The starting design is a 79-residue minibinder that lays two helices against a bacterial AraC family transcriptional regulator, or possibly one domain of it.

Target sequence: MNKQWTIDTIKEFVEKNSDSKLLTTEYHGFSQKLLLECECGNKFEKSFTKFKNKNQRKCEVCQPLKEAR

Starting design: HSPAARLAALAREMRRLERQGDRIMQQQLNIVSNIRAAGSGGAAKRMIRRVNRIYIRLSNAIEEKVDRVAARMRRIRAA

Predicted complex (target, then binder):
Amino acid sequence: MNKQWTIDTIKEFVEKNSDSKLLTTEYHGFSQKLLLECECGNKFEKSFTKFKNKNQRKCEVCQPLKEAR
Amino acid sequence: HSPAARLAALAREMRRLERQGDRIMQQQLNIVSNIRAAGSGGAAKRMIRRVNRIYIRLSNAIEEKVDRVAARMRRIRAA
């Protein structure tokens, strides 16, 4: 009935919605940078908000970010 | 204000933002789950998209504040 973001539900989201794996084993809160492994093997860090909301789900080699003003 | 006092104030703001962000993410999860429990058609999907748009805007705003507070703390510590 009440669903919660825990490390387990975050892992499920990450691995069902991307080709990346979640390496972080404990959830510490909104501002936490999660450690992730891209399908290419490179490790990268993103907050869950950026992963979920900004579609930043791959390392900088596979998905280079192009910043706009 | 002393560097220690400024860092303490920023740490308190960081904890406040952390709690706010977790609450926002949890509210979004609960609302979306309730909509899905009530229906699965196009109206439910549109409602979920609208809810997601609102909560994405709110959580992005909180994350921007978190990034600014963290950056300020780093500058004070490096000085």

All structures and effects described here are model predictions, untested by experiment.

The binder's first helix follows the target's loops. Its Glu18 hydrogen-bonds to target Ser31, its Asp22 to target Tyr27 and the Phe30 backbone, and its Gln26 and Leu29 lie along the target's Lys3–Trp5 stretch. Binder Met25, Ser59, Ile62 and Glu63 gather around target Phe30. The second helix also meets a target helix, where binder Ile56 and Ser59 contact Asn53 and binder Glu63 forms a salt bridge with Lys50.

Trial 1 combines Gln26Asn with Asp67Arg, and it scores above the start, becoming the current lead. The shorter amide at position 26 moves its hydrogen bond from the backbone of target Lys3 to that of Trp5, and the backbone of binder Met25 gains a bond to Trp5 too. On the second helix, Arg67 puts a positive charge near target Lys50. That looks unfavorable, so Asn26 is the likelier source of the gain, though this pair cannot establish it.

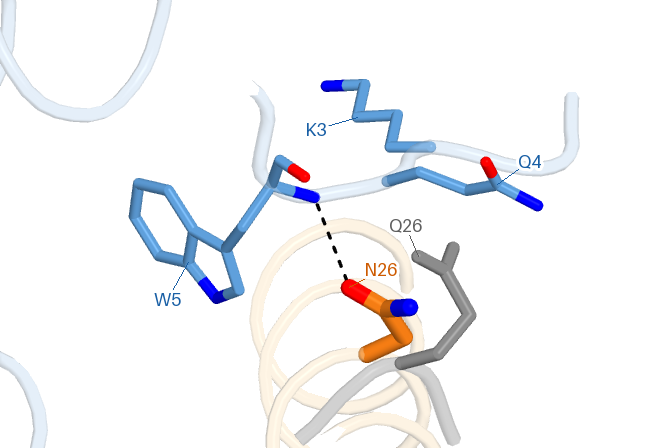
Gln26Asn beside target Lys3, Gln4 and Trp5, with the old side chain in gray, the new one in orange and target residues in blue. Here and below, any dashes link polar atoms that lie close in one sampled model; the text counts only contacts that most of the models share.

Trial 2 makes Asp22Ala and Leu29Ser, and predicted affinity is far lower. Alanine cannot supply the aspartate's hydrogen bonds to target Tyr27 and Phe30. Serine bonds to target Trp5 but gives up the leucine's contact with Lys3 and Gln4. Either loss could account for the drop.

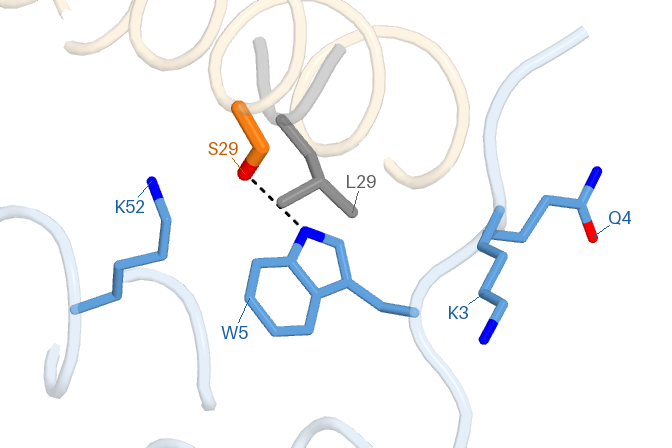
Leu29Ser with target Lys3, Gln4, Trp5 and Lys52.

In trial 3, Leu29Phe scores about level with the current lead and is not kept. The ring covers target Lys3, Gln4 and Trp5 as leucine does, and also reaches Thr9. There seems to be room for a larger hydrophobic group here, but little reward for it.

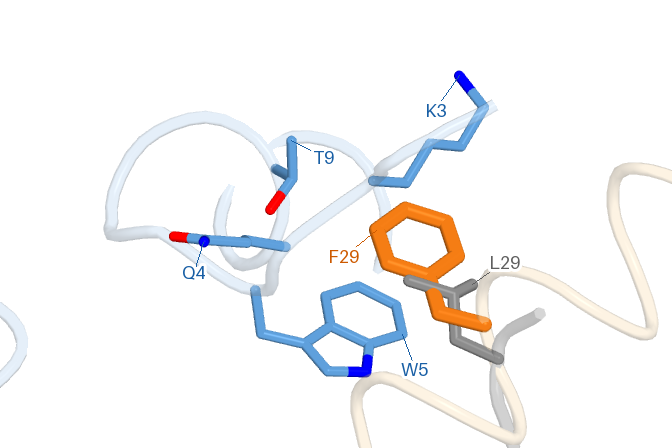
Leu29Phe among target Lys3, Gln4, Trp5 and Thr9.

Trial 4 pairs Asn30Tyr with Val66Ser, and the predicted effect is strongly negative. Binder Asn30 rests against target Asn2 and Lys3 and bonds to the Lys3 backbone, whereas tyrosine only grazes Met1 and Asn2. On the second helix, serine loses the valine's faint contact with target Ser31. The missing hydrogen bond is a plausible cause, but both substitutions may contribute.

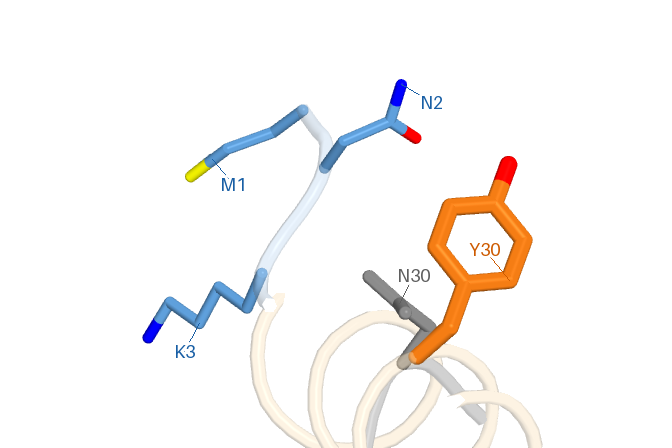
Asn30Tyr near target Met1, Asn2 and Lys3.

Trial 5 introduces Gly21Leu, which is predicted to weaken binding greatly. Where glycine just brushes target Phe30, leucine presses against both Phe30 and Thr49. Its binder neighbor Asp22, however, loses its hydrogen bonds to target Tyr27 and the Phe30 backbone. The added bulk apparently disturbs a polar attachment worth more than the new packing.

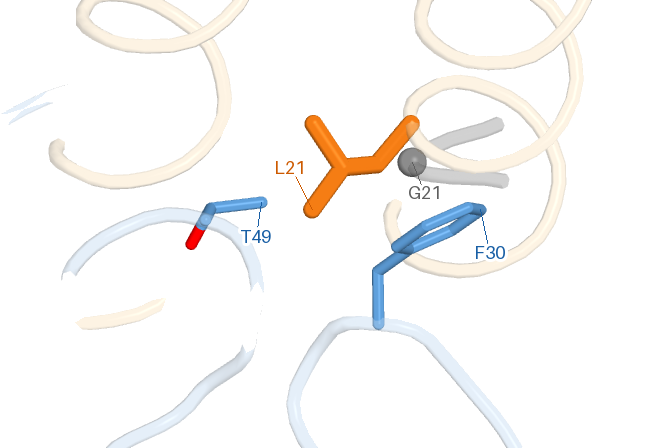
Gly21Leu next to target Phe30 and Thr49.

Trial 6 brings Glu18Asp and Ile62Val. The result is superior by the score, and both join the current lead. Each side chain is a carbon smaller yet keeps its main partner: Asp18 still bonds to target Ser31, and Val62 still sits against target Phe30. Binder Met25 gains packing with target Phe48, as does binder Val66 with target Ser31. This suggests a closer fit, although neither substitution can be credited alone.

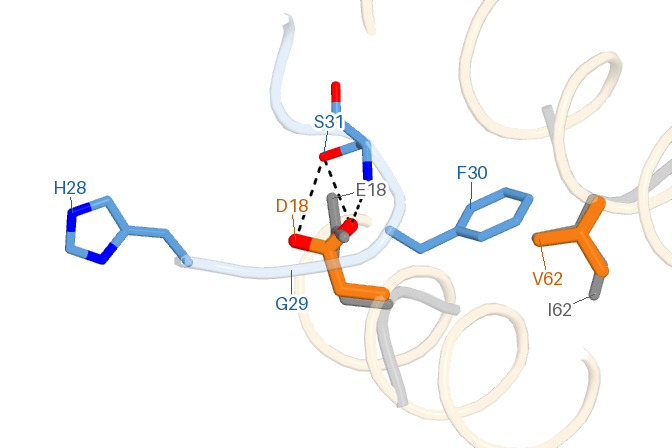
Glu18Asp and Ile62Val around target His28, Gly29, Phe30 and Ser31.

With Ile56Leu and Arg67Asp, trial 7 leaves predicted affinity essentially unchanged, so the current lead stands. Leucine touches target Asn53 as isoleucine does. Asp67 forms a salt bridge to target Lys50 where arginine has no lasting contact, and binder Ser59 and Asn60 gain hydrogen bonds to Asn53. The contacts alone do not explain why these additions bring no benefit.

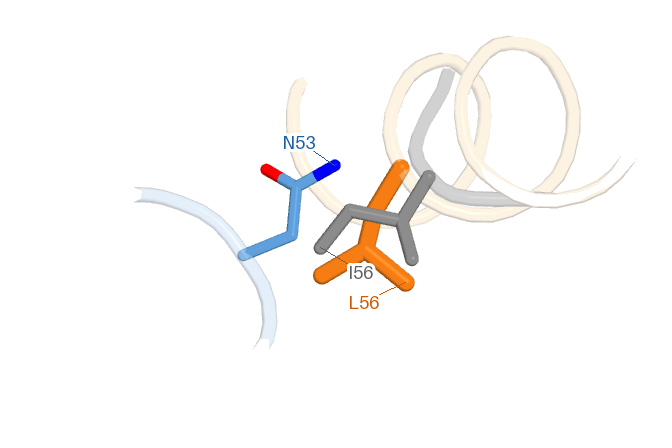
Ile56Leu beside target Asn53.

Trial 8 tests Gly21Leu together with Met25Phe and scores far below the current lead. The variant cannot be placed reliably on the target, so its contacts are unknown. In the current lead, the flexible Met25 fits among target Phe30, Phe48 and Thr49, where a rigid ring might be awkward. But Gly21Leu is already very costly alone, so Phe25 cannot be judged separately.

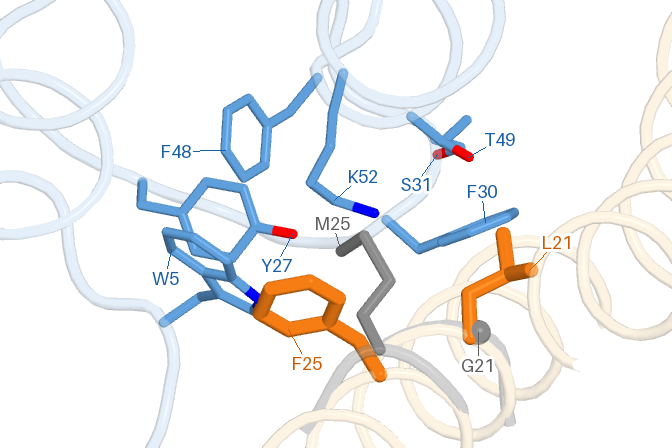
Met25Phe and Gly21Leu laid onto the earlier design's pose, with target residues including Trp5, Phe30, Phe48 and Thr49.

Trial 9 applies Asn26Gln, and the predicted effect is negative. Glutamine bonds to the backbone of target Lys3 again instead of Trp5. Binder Met25 loses its backbone bond to Trp5, and binder Asn30 loses its hold on Lys3. This reversal isolates position 26 and supports asparagine there, probably because its length lets the neighboring hydrogen bonds form as well.

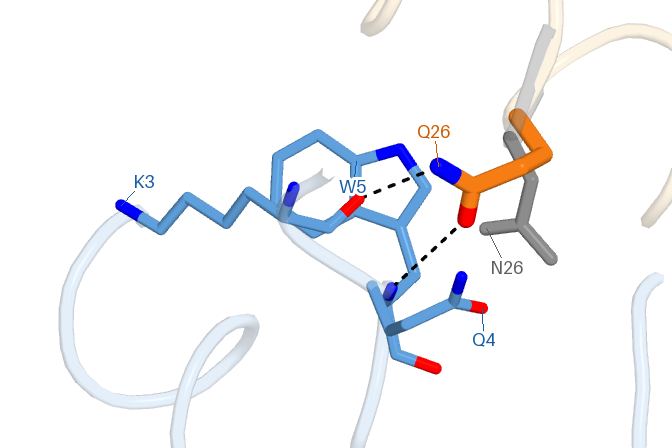
Asn26Gln alongside target Lys3, Gln4 and Trp5.

Trial 11 and the other numbered comparisons aside, the current lead continues to carry Asn26.

Trial 10 combines Ser59Asn and Glu63Ala, giving much lower predicted affinity. No dependable bound arrangement emerges. In the current lead, both original residues contact target Phe30, and Glu63 also lies against target Thr49 and Lys50, bonds to Ser47 and pairs with the charge of Lys54. Alanine can make neither polar interaction, a likely cost, though asparagine at 59 might also crowd Phe30.

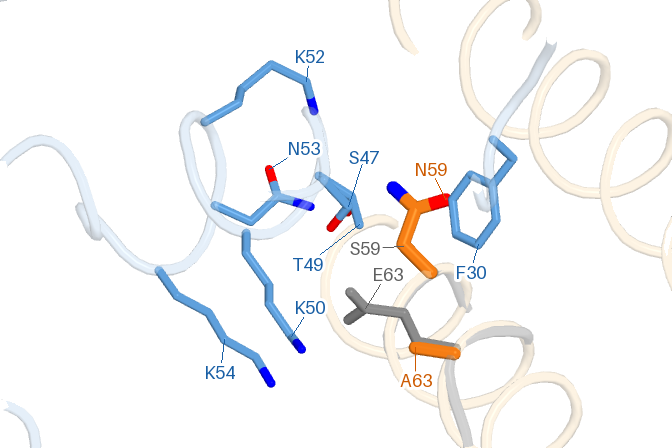
Glu63Ala and Ser59Asn laid onto the earlier design's pose, with target residues including Phe30, Ser47, Lys50, Asn53 and Lys54.

In trial 11, the variant with Asn26Ser and Ile56Pro is inferior by the score. Serine bonds to the backbone of target Lys3 rather than Trp5, and binder Met25 loses its own bond to Trp5, echoing the glutamine result. Proline keeps contact with target Asn53, but it lacks a backbone amide hydrogen and may strain the second helix. The two effects cannot be separated here.

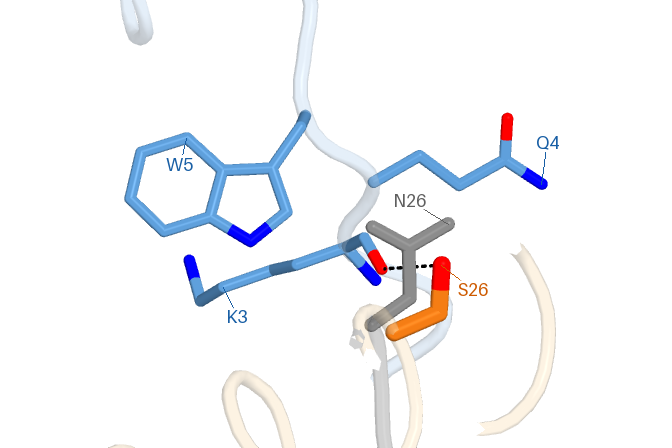
Asn26Ser with target Lys3, Gln4 and Trp5.

Trial 12 makes the single substitution Glu63Asp, which is predicted to weaken binding sharply. The model finds no trustworthy placement for this variant. Because the negative charge is preserved, reach is the likely issue: glutamate's extra methylene may be needed to lie across target Phe30 while bringing the carboxylate to Ser47 and the nearby lysines.

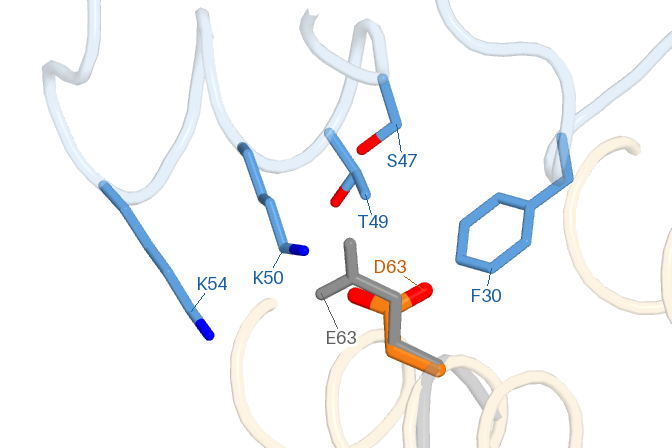
Glu63Asp laid onto the earlier design's pose, among target Phe30, Ser47, Thr49, Lys50 and Lys54.

For Asp18Asn, in trial 13, the predicted effect is roughly neutral, and Asp18 stays. The amide bonds to both the side chain and backbone of target Ser31, just as the carboxylate does. Hydrogen bonding therefore seems to matter more than charge at this position.

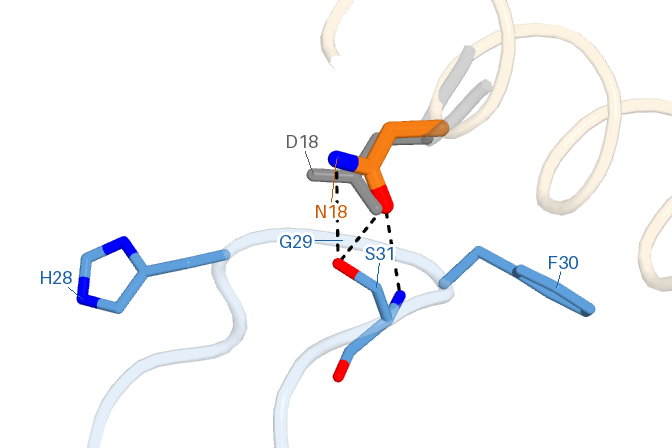
Asp18Asn by target His28, Gly29, Phe30 and Ser31.

Trial 14 joins Asn30Trp with Val66Asn and scores below the current lead. Tryptophan finds no stable partner, giving up the asparagine's contacts with target Asn2 and Lys3. Asn66 only skims target Phe30 and Ser31, where valine sits snugly. As in trial 4, an aromatic at 30 arrives with a polar residue at 66, leaving the share of each unresolved.

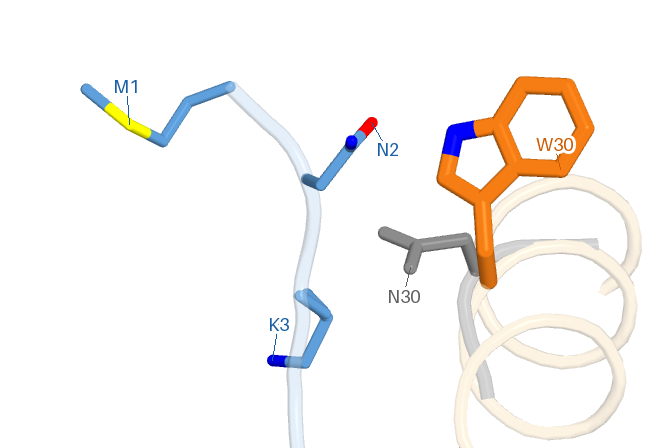
Asn30Trp with target Met1, Asn2 and Lys3.

Trial 15 tries Val66Leu, which scores on a par with the current lead and is not carried forward. Leucine keeps the packing against target Phe30 but not Ser31. Binder Asp18 gains contact with Phe30, while binder Glu63 loses its bond to target Ser47 and its packing with Lys50. These shifts may roughly cancel.

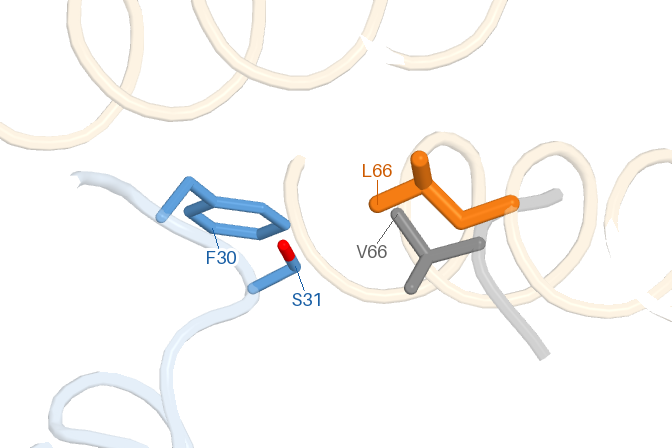
Val66Leu near target Phe30 and Ser31.

Trial 16 makes Arg67Asp alone, and predicted affinity is higher, so this variant becomes the current lead. Aspartate replaces an unengaged arginine with a salt bridge to target Lys50, and binder Ser59 and Asn60 gain hydrogen bonds to target Asn53. Matching the lysine's charge plausibly settles the second helix. The result also suggests that Ile56Leu offsets this benefit in trial 7, and that trial 1 improves despite Arg67.

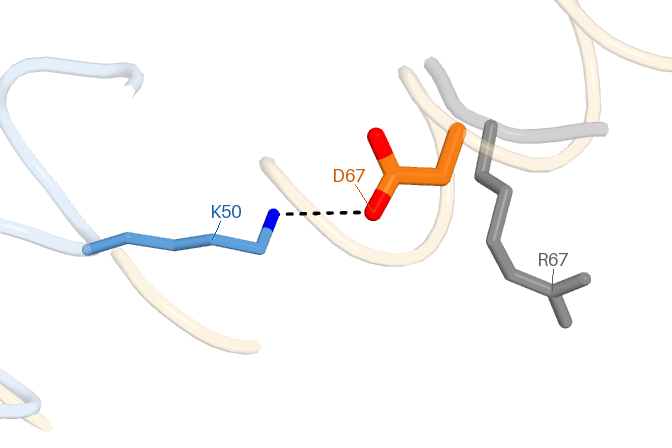
Arg67Asp beside target Lys50.

The trial 16 variant is the best of the series and scores far above the start, with a confidently predicted interface. It carries Glu18Asp, Gln26Asn and Ile62Val, while position 67 is back to its original aspartate.

Final design: HSPAARLAALAREMRRLDRQGDRIMNQQLNIVSNIRAAGSGGAAKRMIRRVNRIYIRLSNAVEEKVDRVAARMRRIRAA

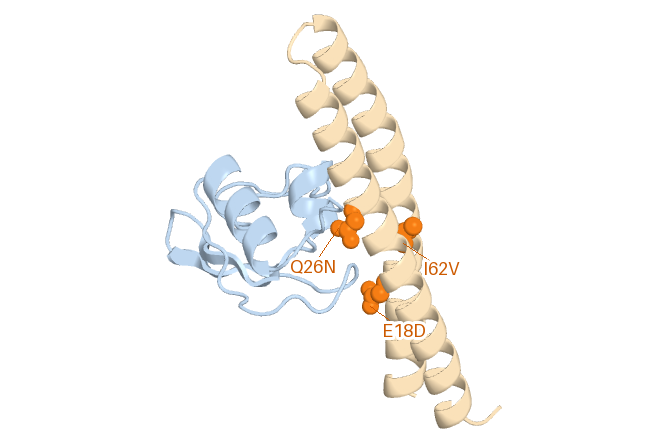
The whole final complex, with the target in pale blue, the binder in pale orange and side chains that differ from the start as orange spheres.

The predictions favor a binder that surrounds target Phe30 without crowding it. Met25, Val62 and a valine or leucine at 66 provide the nonpolar surface, with Ser59 alongside and glycine leaving space at 21. Along the target's loops, they favor short hydrogen-bonding side chains: aspartate or asparagine at 18 for target Ser31, Asp22 for target Tyr27 and the Phe30 backbone, Asn26 for the target's Trp5 backbone and Asn30 for its Lys3 backbone. Leucine or phenylalanine serves at 29. The support for binder Asp22, Asn30, Ser59 and Val62 is less direct, since those positions change only in pairs.

Facing the target's lysine-bearing helix, the predictions favor acidic residues, namely a full-length glutamate at 63 and aspartate at 67, with isoleucine retained at 56. The clearest things to avoid are leucine's bulk at 21, glutamine at 26, a shortened side chain at 63 and arginine at 67. Paired substitutions also caution against serine at 26 or 29, aromatics at 30, proline at 56 and polar residues at 66.